# Mutating a nanobody against a plant SOUL heme-binding protein

The target was a SOUL heme-binding protein from vascular plants, or possibly one domain of it. Its binding site consisted largely of loops, with contributions from helices and strands.

Target sequence: MGMVLGKISVETPKYELVRKEDGFEVRDYAPRIIAEVSYDPAEMRSGRDGGFSILADYIGALGKPKNEPAQKIAMTAPVITKQSSSGGAIANAPVIESKSDGRVTMQFVLPSGLTMESIPRPMDERVRVIPLPQQKFGVLGFTGVAGDDLVKNKVELLRKNLAAAGYQVAGDYILARYNPPWTPGFLRTNEVMLPLE

Starting nanobody sequence: QVQLQESGGGLVQAGGSLRLSCAASGRTSSLDFMGWFRQAPGKEREFVTAIGWKIDLANYADSVKGRFTISRDNAKNTAYLQMNSLKPEDTAVYYCAGGRIDYDTGEGEYDYWGQGTQVTVSS

Computed backbone of the complex, before any changes:
């Protein structure tokens, strides 16, 4: 039998499907625990320590885990990125034409079998472990390279679909990438997600 | 820059096995992952498999799952593709490829390509 290299199980966050439409879903995500890092991309682009590598070091994907007591943590999908404090008013802001706040938050969802008490402490002070509450999201999936223009278009479409269906958006979008970095762009699966009231 | 050189291609009968190698040279510290693509006559190049150079995680195209295994030997800067239970549909030019991960986003692109090696599976 040609045994596959399936030694690493890839888990995804649990949710209940609330509504499925052509062009979006509403999902009610269960409470979950994340490890996150927030960074200014300009500072990180000049160095070897990007958000992904910092979190990968924490879980031990790149070698010795940077956590205490030392414990390798299984990698899950998706990897989440989000903008902090975007000026995301869809209506015109009379003072500022356009301004990116520049900060990005990257999150790994930790395996569901872990608890705040069992999760090892990050050794890197940039890493935070946070319990997230149950949360409804509107979700729109798409394939391909998740470049800025495509993501903006998908978020705009999702906002329109949710509004037409009578939902109220409660905050900024997040981007979920489901594939390892070496997956060719045209084979990648991504989702934009908007938190709902 | 990184140069990639495939070897191990050839003619094999259906049901047989073949092992491809891809040796990396040059600035191999720039290499974060390696993988394999293939192109059959008259078809577009398709993804076969890839593995991280540090991250022990591989993924496979559905058409090869359970039959192909990717591995690497970091000391030799070499990736391997073990192909078992070969079918005539596996006949293609096999390309080694690799790239760097943007550690800010966790995305990779295939920047380096080998010249390809022919695999022919006879019925």
């Amino acid at each position: 039998m040609g045994m596959v290299l399936g030694k690493i199980s890839v888990e995804t966050p649990k949710y209940e499907l609330v509504r499925k439409e052509d062009g979006f879903e509403v999902r009610d995500y269960a409470p979950r625990i994340i490890a996150e890092v927030s960074y200014d991309p300009a500072e990180m682009r000049s160095g070897r320590d990007g958000g992904f590598s910092i979190l990968a070091d924490y879980i031990g994907a790149l070698g010795k885990p940077k956590n205490e007591p030392a414990q390798k943590i299984a990698m899950t999908a998706p990897v989440i990125t989000k903008q902090s404090s975007s000026g995301g008013a869809i209506a015109n802001a009379p003072v500022i034409e356009s301004k990116s706040d520049g900060r990005v938050t990257m999150q790994f969802v930790l395996p569901s079998g872990l608890t705040m008490e069992s999760i090892p402490r990050p050794m890197d002070e940039r890493v935070r472990v946070i319990p997230l509450p149950q949360q409804k999201f509107g979700v729109l999936g798409f394939t391909g390279v998740a470049g800025d223009d495509l993501v903006k278009n998908k978020v705009e479409l999702l906002r329109k679909n949710l509004a037409a269906a009578g939902y109220q958006v409660a905050g900024d979008y997040i981007l979920a990438r489901y594939n390892p970095p070496w997956t060719p762009g045209f084979l990648r699966t991504n989702e934009v997600m908007l938190p709902l009231e | 820059q990184v140069q990639l050189q495939e070897s191990g291609g050839g003619l094999v009968q259906a049901g047989g096995s073949l092992r491809l190698s891809c040796a990396a040279s040059g600035r191999t510290s720039s290499l974060d992952f390696m993988g394999w693509f293939r192109q059959a006559p008259g078809k577009e190049r398709e993804f076969v498999t890839a593995i991280g150079w540090k991250i022990d995680l591989a993924n496979y195209a559905d058409s090869v799952k359970g039959r192909f295994t990717i591995s690497r030997d970091n000391a030799k800067n070499t990736a391997y593709l073990q192909m078992n239970s070969l079918k005539p549909e596996d006949t293609a030019v096999y390309y080694c490829a690799g790239g760097r991960i943007d550690y800010d986003t966790g995305e990779g692109e295939y920047d380096y390509w080998g010249q390809g090696t022919q695999v022919t599976v006879s019925s």

All structures and binding effects described here were computed, not measured. Numbering is sequential along each chain and follows no antibody scheme.

In the starting model, all three of the nanobody's binding loops (CDR1, CDR2 and CDR3) met the target's Trp182, in a proline-rich loop. CDR3 also reached the target's helical Phe52 and Ser53 and its positively charged Arg177 and Arg188. Each round mutated the baseline, meaning the best design so far, and was judged against it.

## Round 1: Leu57Phe

Leu57Phe, in CDR2, gave a predicted gain and became the baseline. Leucine had rested against the target's Pro180 and Trp182. Phenylalanine kept those contacts and also reached target Val10, so the larger ring probably helped by covering more nonpolar surface.

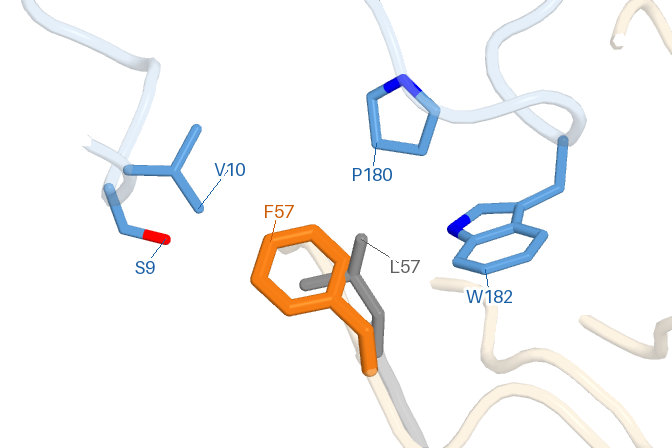
Leu57Phe near target Val10, Pro180 and Trp182, with the old side chain gray, the new one orange and target residues blue. Throughout, dashed lines are the polar contacts of just the one model drawn; only those that persist from model to model count as bonds in the text.

## Round 2: Gly108Ser

Gly108Ser, in CDR3, scored far below the baseline and was dropped. Glycine had hydrogen-bonded through its backbone to the target's Pro181 and Arg188. Serine still bonded to both, but binder Tyr103 lost its backbone bonds to target Gly51 and Phe52, and binder Asp62 lost a salt bridge to target Lys7. Glycine permits unusual backbone angles, so even a small side chain may have distorted the loop.

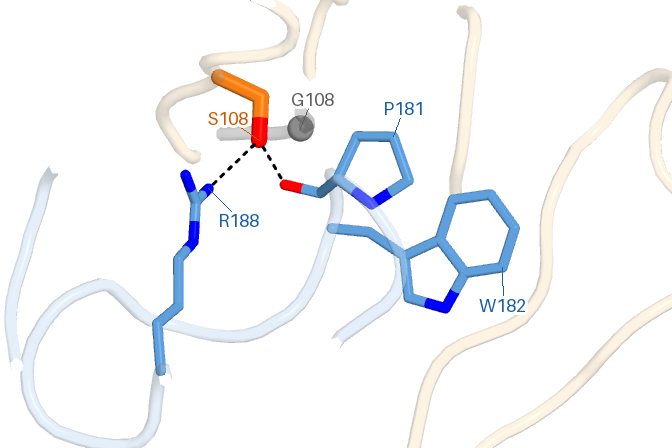
Gly108Ser beside target Pro181, Trp182 and Arg188.

## Round 3: Phe57Ala and Tyr103Phe

Phe57Ala in CDR2 and Tyr103Phe in CDR3 together came out ahead in the prediction, and both were kept. Alanine touched only the target's Trp182. Phenylalanine, lacking tyrosine's hydroxyl, added contacts with target Arg48 and Leu62, while its backbone bonds moved from Gly51 and Phe52 to Phe52 and Ser53. Binder Lys54 and Ile55 lost some packing. A better-seated CDR3 may have outweighed the CDR2 losses, but neither mutation was tested alone.

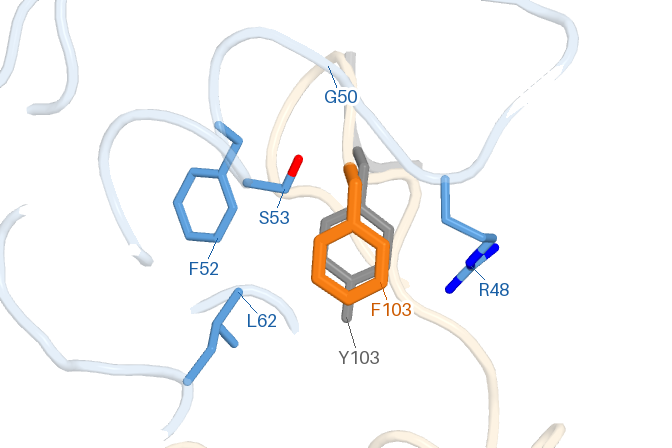
Tyr103Phe among target Arg48, Phe52, Ser53 and Leu62.

## Round 4: Asp56Asn and Tyr110Lys

Pairing Asp56Asn in CDR2 with Tyr110Lys in CDR3 brought a large predicted loss, and both were discarded. Binder Asp56 had made no steady target contact, whereas Tyr110 had lain against the target's Trp182 and Pro184 and bonded to the Trp182 backbone. Losing tyrosine seems the likelier cause, although the mutations were not separated and the variant could not be placed reliably on the target.

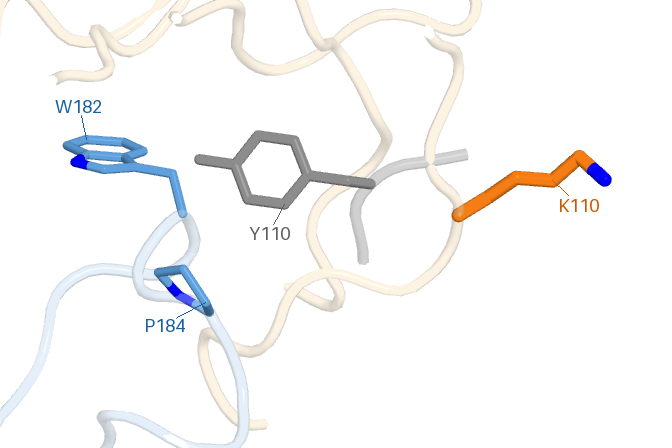
Tyr110Lys laid onto the earlier design's pose, beside target Trp182 and Pro184.

## Round 5: Ala57Ile

Ala57Ile came out far behind in the prediction, so alanine stayed. Isoleucine kept this CDR2 position's contact with target Trp182 and added Met75, while binder Asp104 gained a salt bridge to target Arg45. These contacts do not explain the loss. Isoleucine's branching next to the backbone may have fitted poorly.

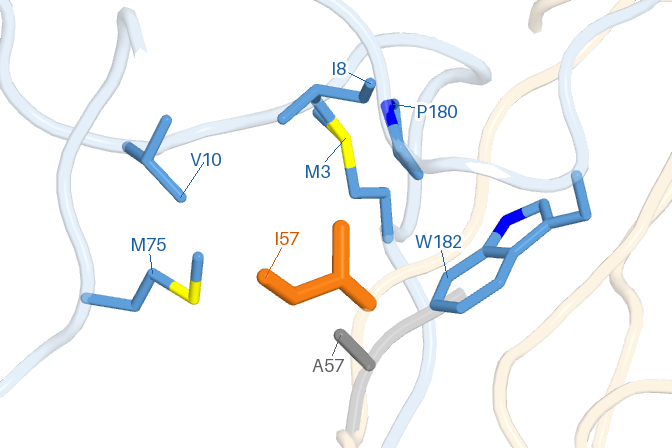
Ala57Ile near target Met75, Pro180 and Trp182.

## Round 6: Arg100Gln

Arg100Gln, in CDR3, scored about level with the baseline and was not adopted. The binder's arginine had sat near the target's Arg48, another positive charge, which neutral glutamine only grazed. Any repulsion between the arginines was perhaps too weak for its removal to matter.

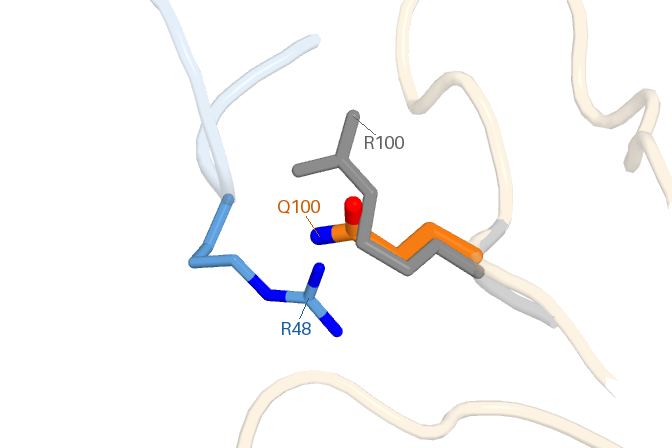
Arg100Gln next to target Arg48.

## Round 7: Asp32Trp

In CDR1, Asp32Trp produced a predicted loss and was set aside. Aspartate had formed a salt bridge with the target's Arg48, whereas tryptophan leaned on target Leu62. The new nonpolar contact apparently did not repay the lost charge pairing.

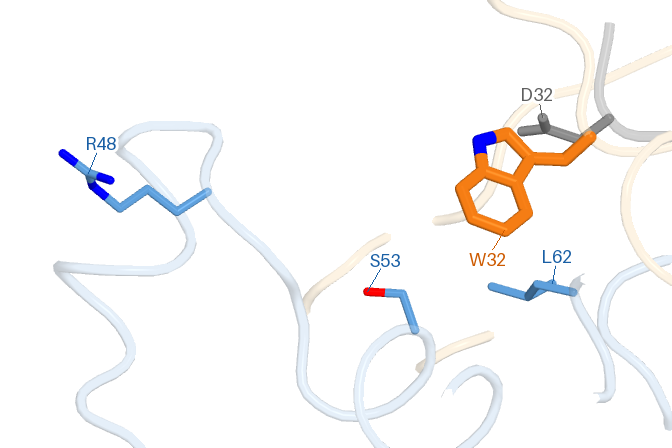
Asp32Trp with target Arg48, Ser53 and Leu62.

## Round 8: Glu107Tyr

Glu107Tyr, in CDR3, scored below the baseline and was not kept. Glutamate had formed salt bridges with the target's Arg177 and Arg188. Tyrosine gave these up but still touched both, spread over target Asn179, Pro180 and Pro181, and hydrogen-bonded to Asn179. Despite the wider contact, its rigid ring may have been awkward to accommodate.

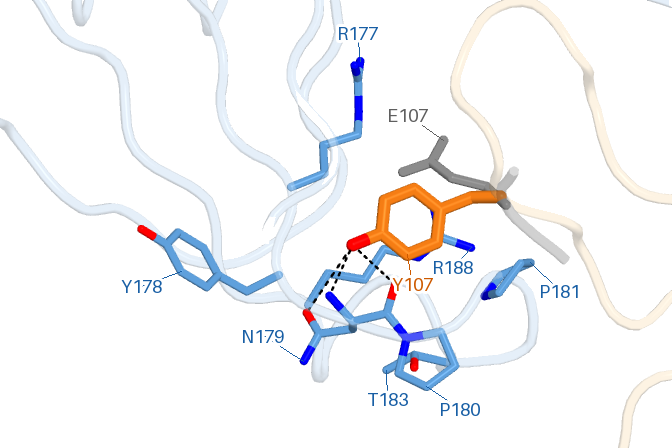
Glu107Tyr among target Arg177, Asn179, Pro180, Pro181 and Arg188.

## Round 9: Phe103Glu

Phe103Glu yielded a predicted gain and entered the baseline. The ring's contacts with target Arg48 and Leu62 disappeared, but glutamate hydrogen-bonded to the target's Ser53 and to the backbone of Phe52 and Ser53. Its own backbone bonded to target Tyr39, replacing a bond from binder Asp104.

Carboxylates suit the exposed backbone NH groups at the start of a helix, which may explain the gain. The pose also shifted, however, and added CDR2 contacts could have contributed.

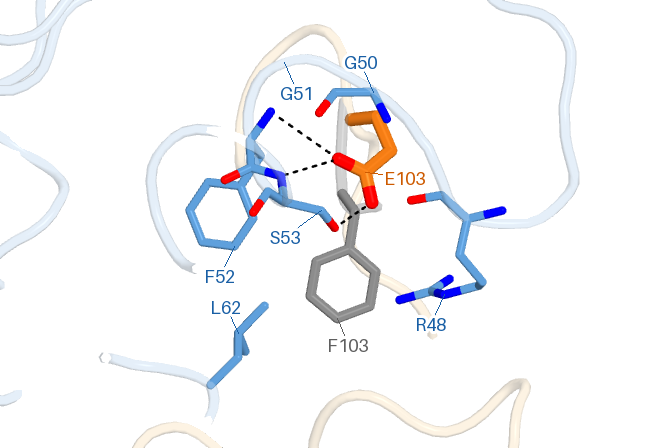
Phe103Glu beside target Gly50, Gly51, Phe52 and Ser53.

## Round 10: Ala50Ile and Ile101Trp

Ala50Ile in CDR2, combined with Ile101Trp in CDR3, fell far behind in the prediction, and neither was retained. Alanine had touched the target's Trp182, and isoleucine its Phe52 and Pro181. The variant had no trustworthy modelled position. Both mutations added bulk at existing contacts, so either could have caused crowding.

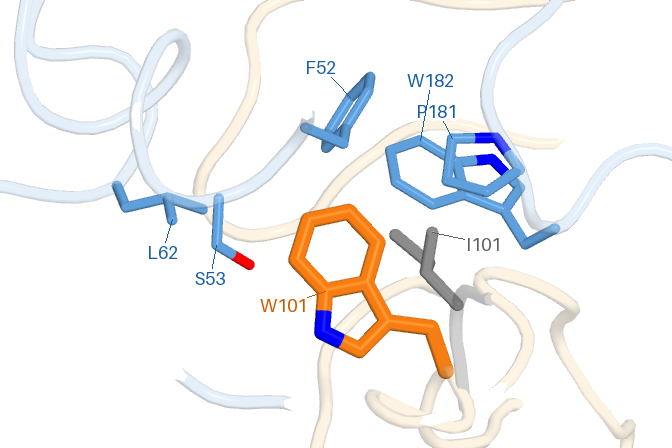
Ile101Trp near target Phe52, Pro181 and Trp182.

## Round 11: Ser30Arg

Ser30Arg, in CDR1, left the prediction essentially unchanged, and serine stayed. Neither side chain made lasting contact with the target, which probably explains why the added size and charge mattered little.

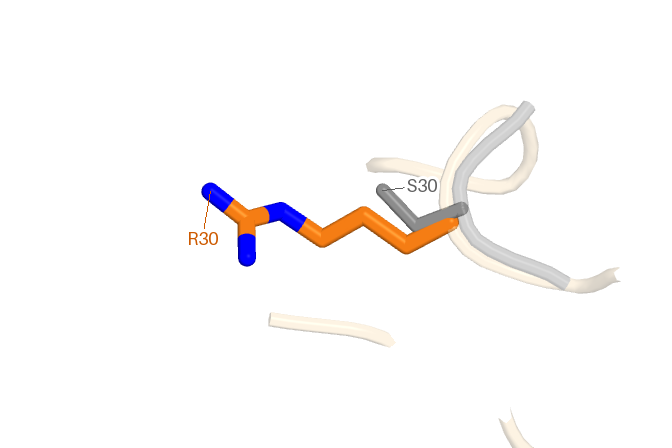
Ser30Arg, with no target residue close enough to draw.

## Round 12: Gly106Tyr

A large predicted loss followed Gly106Tyr in CDR3, so glycine remained. It had only brushed the target's Phe52, Met106 and Pro181, whereas tyrosine pressed against target Phe52, Met75, Val79, Pro180 and Pro181. New polar contacts appeared elsewhere, but binder Ile55, Thr105 and Glu107 each lost packing. Making room for the ring may have strained the loop.

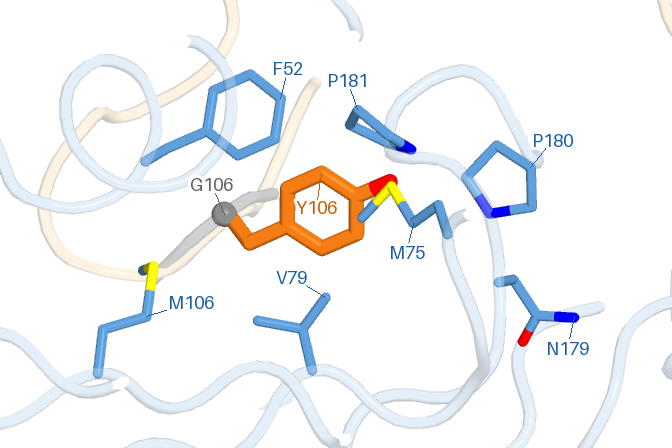
Gly106Tyr among target Phe52, Met75, Val79, Pro180 and Pro181.

## Round 13: Glu107Leu

Glu107Leu scored far below the baseline and was rejected. Leucine still touched the target's Arg177 and Arg188, but surrendered the salt bridges without finding new partners. Binder Asn59 also lost packing against target Trp182. The short, branched side chain seemingly offered nothing in return for what it removed.

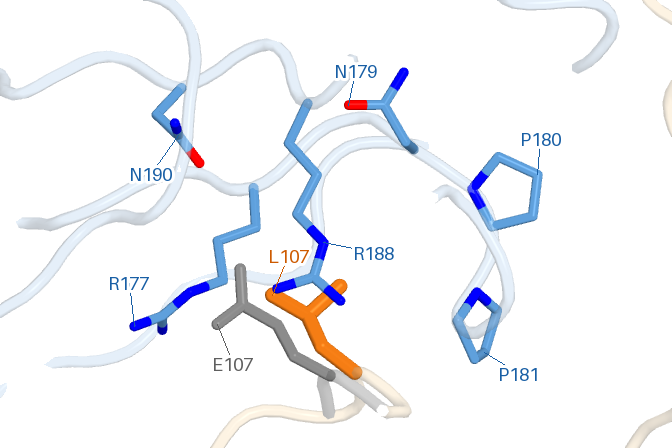
Glu107Leu near target Arg177, Asn179 and Arg188.

## Round 14: Glu107Met

Glu107Met came out ahead in the prediction and was carried forward. Methionine also gave up the salt bridges, but lay against the target's Asn179 and Pro181 as well as Arg177 and Arg188. Negative charge was therefore dispensable here. A slender, flexible chain plausibly followed this surface better than branched leucine or the rigid tyrosine tried on an earlier baseline.

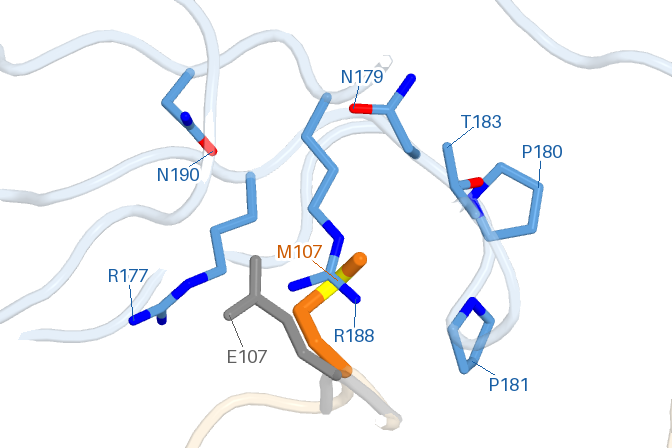
Glu107Met with target Arg177, Asn179, Pro181 and Arg188.

## Round 15: Phe33Ile

Phe33Ile, in CDR1, caused a large predicted loss and was dropped. Both side chains touched the target's Trp182. With isoleucine, however, binder Asn59 lost its hydrogen bond to Trp182 and its contact with target Pro180, and binder Lys54 parted from target Leu62. The aromatic ring may have helped position Trp182 against CDR2.

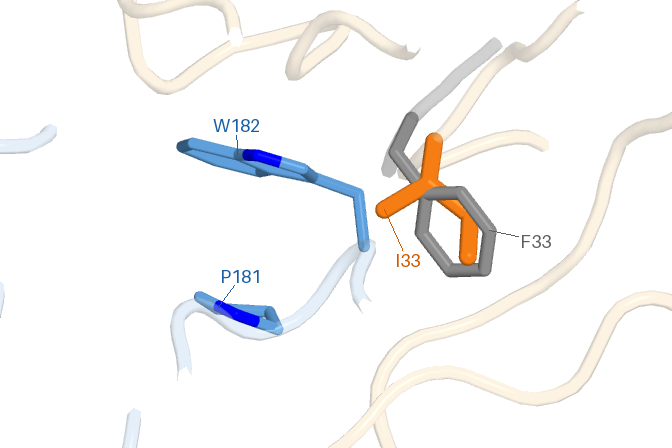
Phe33Ile beside target Pro181 and Trp182.

## Round 16: Glu103Pro

With Glu103Pro, the design came out far behind in the prediction, so glutamate stayed. Proline made backbone bonds to the target's Gly51, Phe52 and Ser53, but could not replace glutamate's side-chain hydrogen bonds. Binder Ser29 and Asp32 also lost their links to target Arg48. Both the missing carboxylate and a stiffer loop could have contributed.

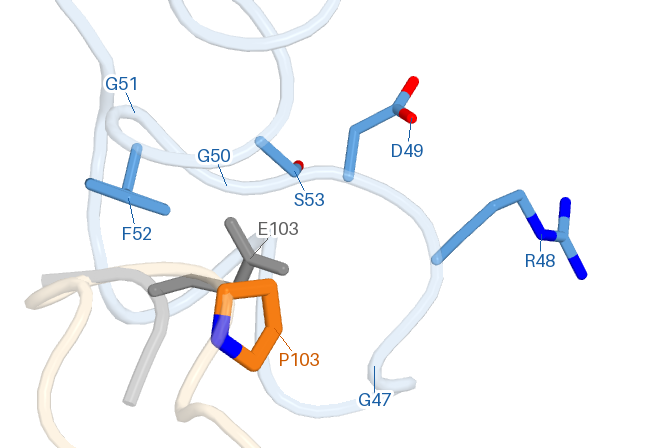
Glu103Pro near target Arg48, Gly51, Phe52 and Ser53.

## Round 17: Tyr110Trp

Tyr110Trp, in CDR3, scored below the baseline and was not adopted. Like tyrosine, tryptophan rested on the target's Trp182 and bonded to its backbone, so local contacts do not explain the loss. The larger ring may have nudged the binder, since its Ser29 lost a bond to target Arg48 and its Asn59 lost contact with target Pro180.

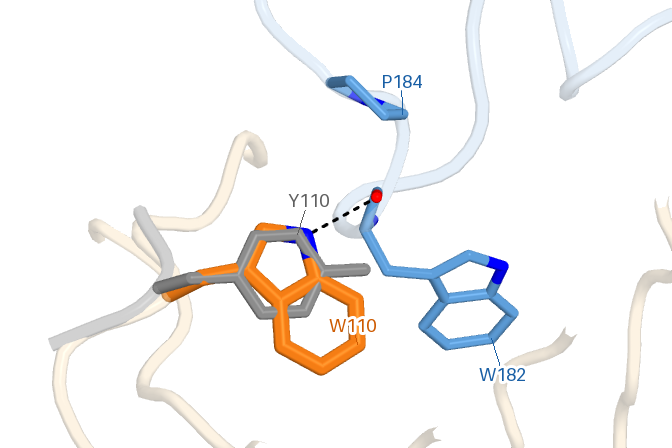
Tyr110Trp beside target Trp182 and Pro184.

## The final design

The best design emerged from round 14. It carried Leu57Ala, Tyr103Glu and Glu107Met relative to the starting nanobody and scored far above it, with a confidently predicted interface.

Final sequence: QVQLQESGGGLVQAGGSLRLSCAASGRTSSLDFMGWFRQAPGKEREFVTAIGWKIDAANYADSVKGRFTISRDNAKNTAYLQMNSLKPEDTAVYYCAGGRIDEDTGMGEYDYWGQGTQVTVSS

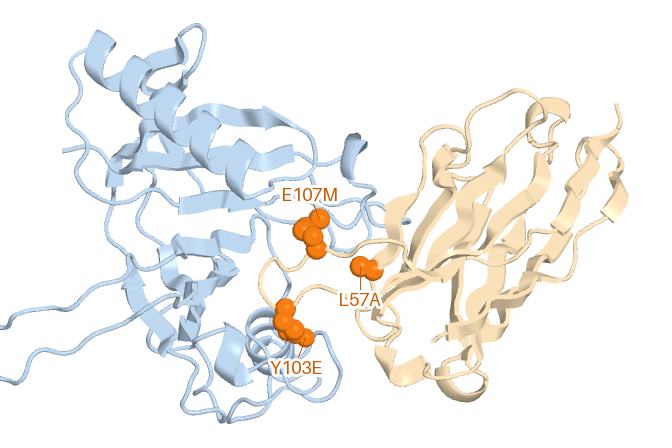
The final complex, with the target pale blue, the binder pale orange and side chains that differ from the start as orange spheres.

## What this target wants from a binder

The predictions favored surrounding the target's Trp182 with binder Phe33, Tyr110, Ile55 and hydrogen-bonding Asn59, alongside small alanines at 50 and 57. Phenylalanine also suited position 57, and alanine's benefit there was never isolated.

In CDR3, they favored glutamate at 103 to accept hydrogen bonds from target Phe52 and Ser53, flexible methionine at 107 along target Arg177 and Arg188, and glycines at 106 and 108. In CDR1, aspartate at 32, paired with target Arg48, was preferred to tryptophan.

The predictions argued against isoleucine at binder positions 33 or 57, proline at 103, leucine or tyrosine at 107, tryptophan at 110, and enlarging 50 and 101 together. Extra contacts alone were a poor guide, as several variants touched more of the target yet came out behind.